Engineer: What is the target?

Analyst: MobA, a molybdopterin-guanine dinucleotide biosynthesis protein from Micrococcales. The site is a largely helical surface mixing acidic and hydrophobic side chains.

Engineer: The target sequence is MTDHQPVDGTDHPLADHEPPAPAGAAAHQPVGDDLHRWVLDLVDTLGVDPDAVDIDVLLDLARDVAHAVGRPAVPVTAFLVGCAVGADGGDRVALERAVARVQGRTAVWPGATT
The starting antibody Fv is VH: QVQLVQSGAEVKKPGSSVKVSCKASGGTSYRLGISWVRQAPGQGLEWMGWIYSGNGQTNYAQKFQGRVIITADESSNTAYMELNSLKSEDTAVYYCAKIILGIVSSYGITGGLYLYIWGQGTMVTVSS VL: DIVLTQTPLSLPVSLGDQASISCRSSQSVLHKNGKTYLHWYLQKPGQSPKLLIYKASKRASGVPDRFSGSGSGTDFTLKISRVEAEDLGVYFCSQGVQLSSITFGAGTKLELK

In silico complex, binder last:
Amino acid sequence: MTDHQPVDGTDHPLADHEPPAPAGAAAHQPVGDDLHRWVLDLVDTLGVDPDAVDIDVLLDLARDVAHAVGRPAVPVTAFLVGCAVGADGGDRVALERAVARVQGRTAVWPGATT
Amino acid sequence: QVQLVQSGAEVKKPGSSVKVSCKASGGTSYRLGISWVRQAPGQGLEWMGWIYSGNGQTNYAQKFQGRVIITADESSNTAYMELNSLKSEDTAVYYCAKIILGIVSSYGITGGLYLYIWGQGTMVTVSS
Amino acid sequence: DIVLTQTPLSLPVSLGDQASISCRSSQSVLHKNGKTYLHWYLQKPGQSPKLLIYKASKRASGVPDRFSGSGSGTDFTLKISRVEAEDLGVYFCSQGVQLSSITFGAGTKLELK
């Protein structure tokens, strides 16, 4: 009998993360497991190394870009990061270098008010 | 250039504890994933455990379960390894290494692991 | 735990030789995502280990192309096409397919005859 227990420390996220729908809210916003599954499908479809993708770090960067520059900058920045990563070997190290450089630019961007 | 800088060498008596720090620099400051690996003199590499600060997940090698505590502080981009109830056979160089996981999100981790960048090592000597 | 058995444990060479190091796992290191989490590290004398090859065959950044990794299932090989002095040290294979039980081989010391 094949045991369905994960060996890599991942649980079965869909079963563990299906909260009740909010009362009266018909929002069709993606939940965390929908984003994770979408990324898995795209990684396979596009032939990207899945270990080159760090969803948490990319979302953290997106938040910094949105706050420092504006929400429309988020998808443009993500595209530019993808281009830089592809030109730099297409691996996790390339991603971390590109994200660190953009993070540094958001920290000093003139639109950040205090 | 991502770098990991560890705290300095320690000389400890049996029964005491040691806490080694590992500060990451030159990369992102968003999330920190660190594994600890030790090497006794003239011996191979022995995995102790890892932490991912994004979700606080830890994994410890069974041999060290109950004696090792691995923590991370995202604000200082620093991880710590504390080994309790030290014995002479715990004399080793203790390395931290930045982990790379498969697809990582707040929902979970899908994939395996490898160690990307290693710290310089911290010699811990346990002698009476 | 997945046991990794390296052979040979000591590999004497002359500079310019081709070298080959084997790693055999006690069970598959193929993850359900289709990727193989078998890695190679080099520890040069007096230094920390460094990543050479990850996921069986991918060279880490800055690793010269004289290093190549191959294999599948449970049998893996690291090859050095022409050994240079800077390649001397101890080579460890490692698996990261089991996130709760990372393991290393015993190491192969590449040394001058």

Analyst: Numbering runs sequentially along each chain. HC and LC mark the binder's heavy and light chains, and unmarked residues are the target's. All structures and binding changes here are computed, not measured.

Engineer: Should I worry about HC Leu101→Phe + Ser105→Thr + Tyr107→Lys + Thr110→Phe?

Analyst: Yes, binding is predicted to worsen sharply. In the starting CDR-H3, HC Ser105 and HC Thr110 hydrogen-bond to His36, HC Tyr107 lies against it, and the HC Leu101 backbone bonds to Arg92. The variant has no reliable placement. Disturbing the His36 contacts may be responsible, but no change is isolated.

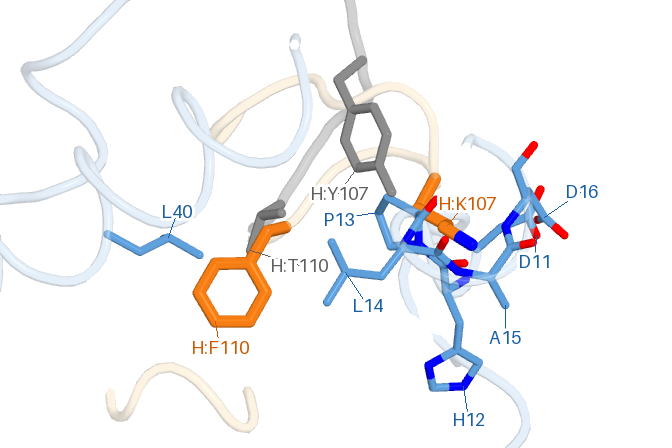
HC Tyr107→Lys + Thr110→Phe overlaid on the earlier pose near Asp11 to Asp16 and Leu40, with old side chains gray, new ones orange and target residues blue. Here and below, any dashes link polar atoms that lie close in one sampled model; a bond that most other predictions lack is treated as absent in the text.

Engineer: Would HC Tyr52→Ile hurt the binder's grip?

Analyst: Yes, the modelled grip is far weaker. This CDR-H2 tyrosine hydrogen-bonds to Asp56, which an isoleucine side chain cannot do, and the pose becomes uncertain. That suggests the position needs a hydrogen-bond donor.

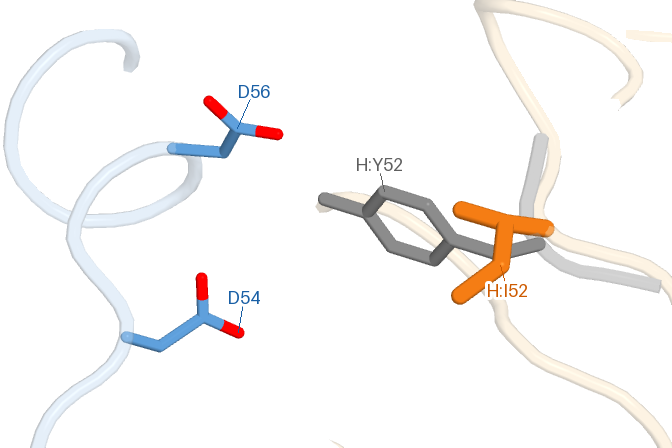
HC Tyr52→Ile overlaid on the earlier pose beside Asp54 and Asp56.

Engineer: Consider HC Thr28→Ser + Lys98→Ser + Leu101→Asn. Does it raise, lower or preserve binding?

Analyst: It lowers predicted binding greatly. HC Thr28 in CDR-H1 rests on Val99 and Ala100, and HC Lys98 in CDR-H3 forms a salt bridge with Glu96. The serines give up a methyl group and a charge, either of which could matter, as could replacing HC Leu101. No dependable pose emerges.

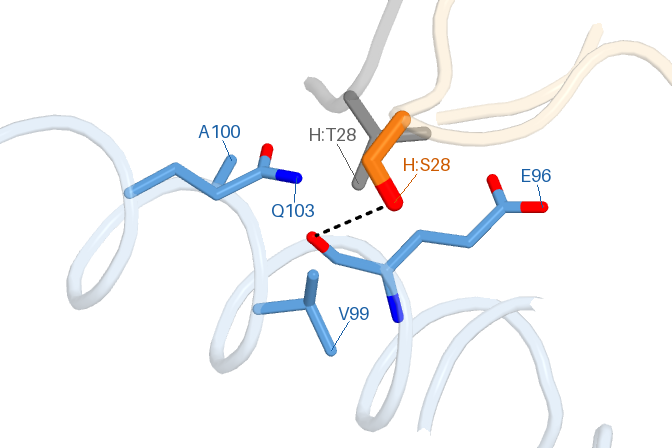
HC Thr28→Ser with Glu96, Val99, Ala100 and Gln103.

Engineer: I only have budget for improvements. Does HC Leu101→Phe + Tyr107→Arg + Thr110→Val + LC Leu99→Val qualify?

Analyst: It doesn't; computed binding goes down. Valine lacks the hydroxyl that HC Thr110 offers His36, arginine replaces the ring touching His17, Asp33 and His36, and LC Leu99 shortens beside Asp8 and Gly9. The variant's pose is too uncertain to show which matters.

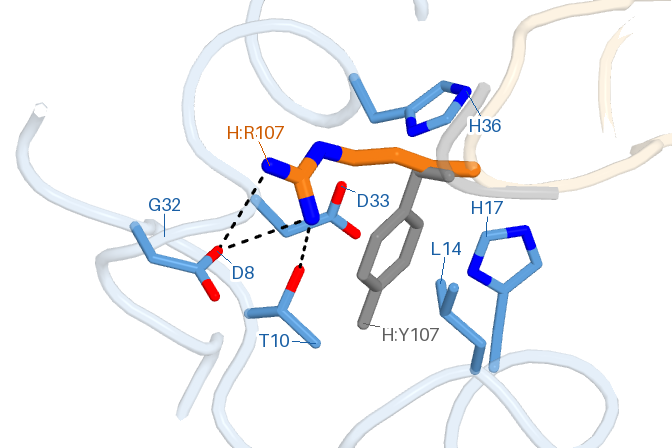
HC Tyr107→Arg with Asp8, His17, Asp33 and His36.

Engineer: How would LC Leu99→Ile change engagement with the target?

Analyst: Predicted engagement stays about the same, so the starting design stands. This CDR-L3 position loses touch with Asp8 and Gly9. The pose moves, also breaking the HC Arg31 salt bridge to Asp56 and the HC Ser105 bond to His36. The contacts don't explain why that costs so little.

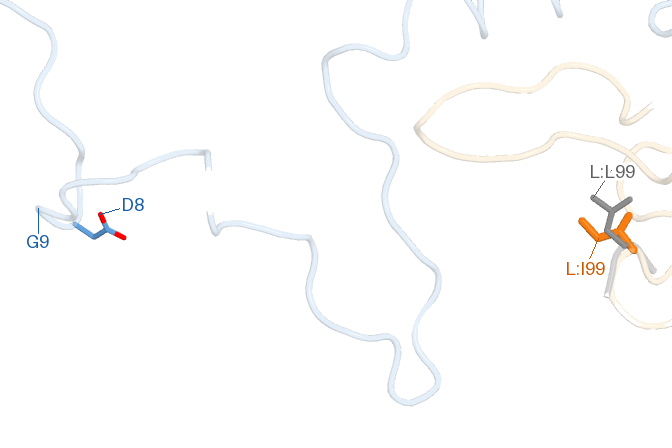
LC Leu99→Ile with Asp8 and Gly9.

Engineer: Is HC Tyr107→His + Tyr114→Ile + Tyr116→Arg + LC Val97→Asn an upgrade or a downgrade?

Analyst: A large predicted downgrade. The CDR-H3 tyrosines cover His36, Asp51 and Val93 respectively, while LC Val97 only grazes Asp8. Losing those broad rings together plausibly removes too much contact surface, though the variant cannot be placed with confidence.

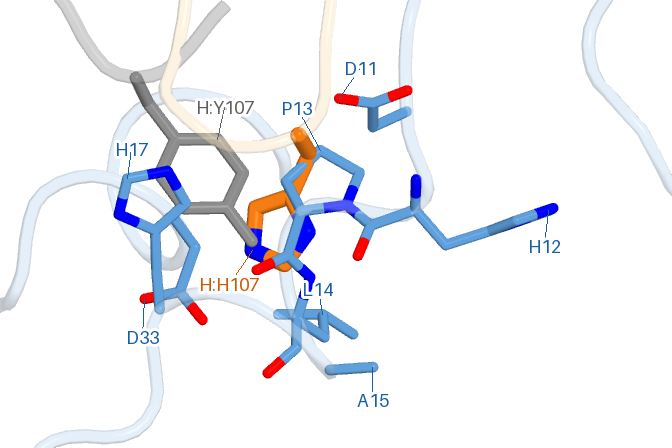
HC Tyr107→His overlaid on the earlier pose near Asp11 to Ala15, His17 and Asp33.

Engineer: Should I worry about HC Ile100→Val?

Analyst: No, it is predicted to enhance binding, and it becomes the best design so far. The CDR-H3 isoleucine touches Arg92; valine keeps that and also meets Asp51. Being smaller, it may let the loop settle differently. In the shifted pose, HC Tyr114 hydrogen-bonds to Asp51 and LC Tyr54 to Asp49, although HC Thr28 leaves Val99 and Ala100, and HC Ser105 loses its His36 bond.

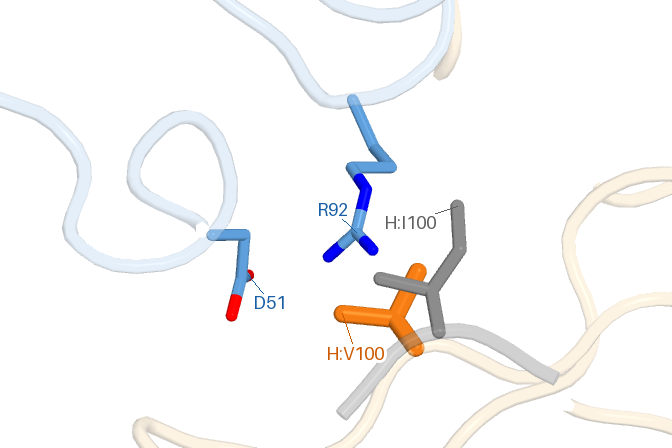
HC Ile100→Val with Asp51 and Arg92.

Engineer: Would adding HC Ile99→Met + Val100→Ile + Tyr107→Arg + LC Gln98→Lys hurt the grip?

Analyst: Yes, it weakens predicted binding. With isoleucine back at HC 100, that residue's Asp51 contact and the HC Tyr114 bond to Asp51 both disappear, consistent with valine fitting better. However, HC 107 also trades Pro30 and Asp33 for Glu18, and HC Ile103 leaves Leu40, so the cause may be shared. HC 99 and LC 98 make no lasting contact either way.

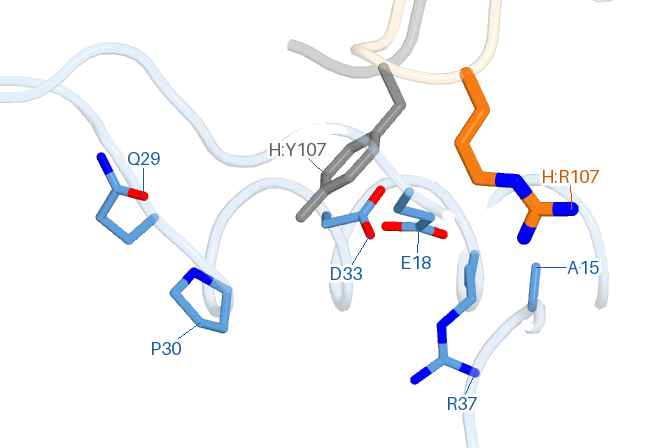
HC Tyr107→Arg with Glu18, Pro30, Asp33 and Arg37.

Engineer: Consider HC Thr28→Gly + Tyr30→Phe + Ile103→Ala + LC Tyr54→Trp. Which way does binding move?

Analyst: Steeply down in the prediction, with no trustworthy pose. HC Tyr30 in CDR-H1 nestles among Val57, Leu61 and Val99 and hydrogen-bonds to Asp64; phenylalanine keeps the ring but lacks the hydroxyl. Alanine removes most of the HC Ile103 side chain that meets His36, Leu40 and Ile55. The HC Thr28 contact with Val57 and the LC Tyr54 bond to Asp49 are also at stake. Any of these could contribute.

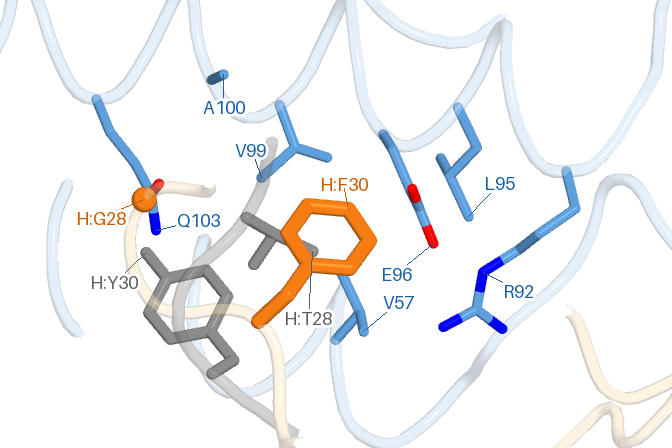
HC Tyr30→Phe + Thr28→Gly with Val57, Glu96, Val99 and Gln103.

Engineer: Does HC Tyr52→Arg + Thr58→Ala + Tyr107→Pro earn a place in my budget?

Analyst: It does; predicted binding goes up, and this is now the best design so far. Where tyrosine hydrogen-bonds to Asp56, HC Arg52 forms salt bridges with Asp54 and Asp56. A positively charged donor suits those carboxylates and is a likely contributor, though it isn't tested alone. HC Pro107 keeps Asp33 but drops Pro30, and HC 58 stays out of contact. As the pose adjusts, HC Thr28 gains a bond to Gln103 and LC Lys55 loses its salt bridge to Asp49.

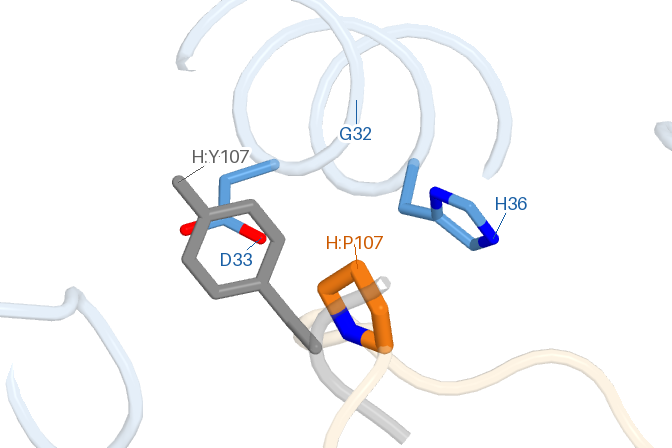
HC Tyr107→Pro with Gly32, Asp33 and His36, the old binder overlaid on the new pose.

Engineer: How would HC Tyr30→His + Arg31→Lys + Lys98→His + Pro107→Lys change engagement?

Analyst: It weakens modelled engagement severely, leaving the pose unresolved. Histidine is smaller and more polar than HC Tyr30. Lysine keeps the charge of HC Arg31 but lacks the broad guanidinium group pairing with Asp56 and Asp60. A mostly neutral histidine at HC 98 probably forfeits the Glu96 salt bridge. Those effects can't be separated from replacing the proline beside Asp33.

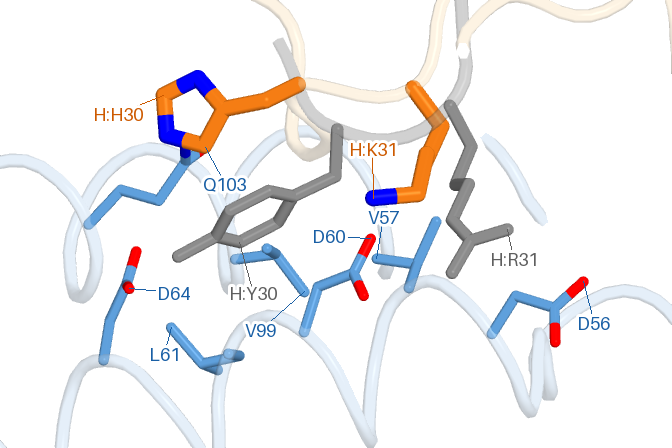
HC Tyr30→His + Arg31→Lys overlaid on the earlier pose near Asp56, Asp60, Leu61 and Asp64.

Engineer: Is HC Arg52→Tyr + Val100→Ile + Pro107→Tyr + LC Thr36→Ser an upgrade or a downgrade?

Analyst: A major downgrade, by prediction. The HC changes restore starting residues: HC 52 swaps its salt bridges for a hydrogen bond to Asp56, HC 100 loses Asp51, and HC 107 adds Gly32. LC 36 remains off the interface. HC Ser105 and HC Thr110 bond to His36 again, but that apparently cannot offset the losses, which include the HC Thr28 bonds to Glu96 and Gln103.

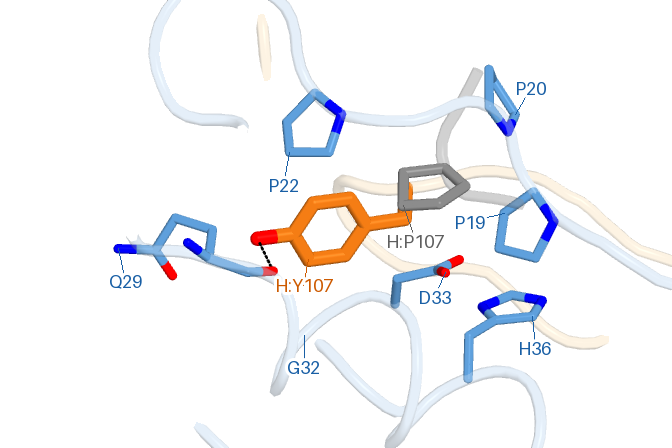
HC Pro107→Tyr with Pro19, Pro20, Gly32, Asp33 and His36.

Engineer: Should I worry about HC Tyr30→Val + Arg31→Asn + Tyr116→Phe?

Analyst: Yes, binding is predicted to fall a long way, and no clear pose remains. Valine lacks the ring and hydroxyl of HC Tyr30, asparagine has no charge for Asp56 and Asp60, and phenylalanine cannot make the HC Tyr116 hydrogen bond to Glu96. Each removes a carboxylate's partner, so the damage may be cumulative.

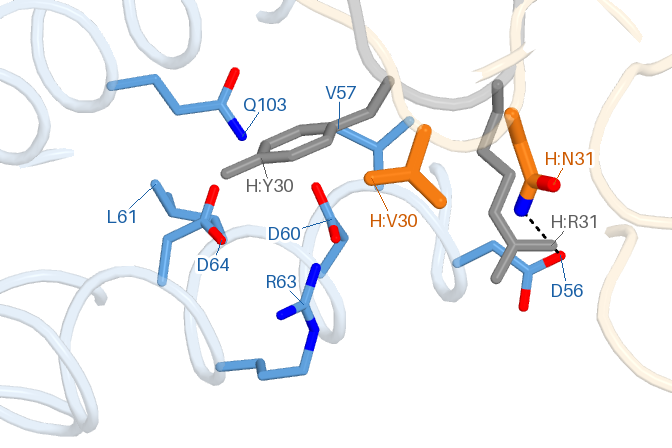
HC Tyr30→Val + Arg31→Asn with Asp56, Val57, Asp60, Leu61 and Asp64.

Engineer: Would HC Ile99→Leu + Gly108→Met + LC Tyr54→Pro + Gln98→Ser hurt the grip?

Analyst: No, it improves predicted binding and is carried forward. HC Gly108 in CDR-H3 has no stable contact, whereas methionine lies across Gly32, Asp33 and His36. The pose shifts, the HC Val104 backbone hydrogen-bonds to the backbone of Ile55 and Asp56, and HC Ser105 regains His36. LC 54, in the framework, gives up only glancing contacts, while HC 99 and LC 98 still make none that persist. Methionine's added surface is a plausible cause, but it isn't isolated.

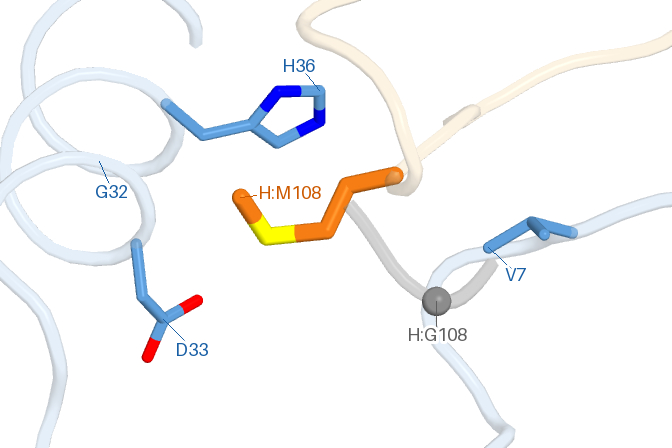
HC Gly108→Met with Val7, Gly32, Asp33 and His36, the old binder overlaid on the new pose.

Engineer: Which design is best overall?

Analyst: That one, with a confidently modelled interface and far better predicted binding than the start. It carries HC Tyr52→Arg + Thr58→Ala + Ile99→Leu + Ile100→Val + Tyr107→Pro + Gly108→Met + LC Tyr54→Pro + Gln98→Ser.
Its sequence is VH: QVQLVQSGAEVKKPGSSVKVSCKASGGTSYRLGISWVRQAPGQGLEWMGWIRSGNGQANYAQKFQGRVIITADESSNTAYMELNSLKSEDTAVYYCAKLVLGIVSSPMITGGLYLYIWGQGTMVTVSS VL: DIVLTQTPLSLPVSLGDQASISCRSSQSVLHKNGKTYLHWYLQKPGQSPKLLIPKASKRASGVPDRFSGSGSGTDFTLKISRVEAEDLGVYFCSQGVSLSSITFGAGTKLELK

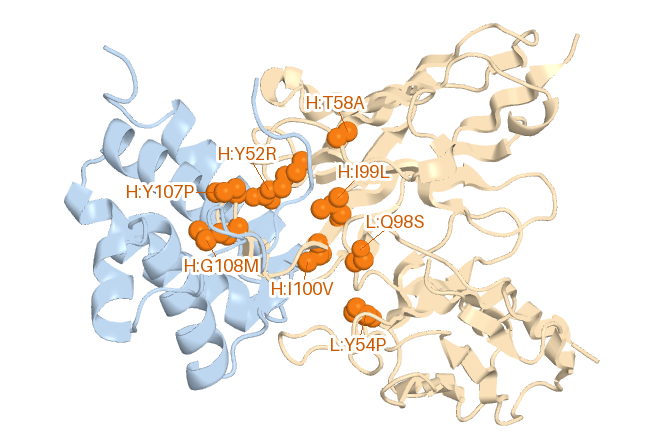
The whole final complex, target pale blue and binder pale orange, with side chains that differ from the start as orange spheres.

Engineer: So what does this target want from a binder?

Analyst: The predictions favor positive charges facing its carboxylates: HC Arg31 at Asp56 and Asp60, HC Arg52 at Asp54 and Asp56, HC Lys98 at Glu96, and LC Lys55 at Asp49 and Asp51. They favor tyrosines that both cover surface and hydrogen-bond, at HC 30 for Asp64, HC 114 for Asp51 and HC 116 for Glu96.

In CDR-H3 they favor compact valine at HC 100, hydrophobic bulk at HC 103 against Leu40 and Ile55, and small hydroxyl side chains at HC 105 and HC 110 plus methionine at HC 108 around His36.

They argue against isoleucine at HC 52, and against combinations that replace HC Tyr30, strip partners from the carboxylates or put lysine or arginine at HC 107. Only the HC 52 and HC 100 preferences have support from single changes; the rest are inferred from grouped changes and modelled contacts.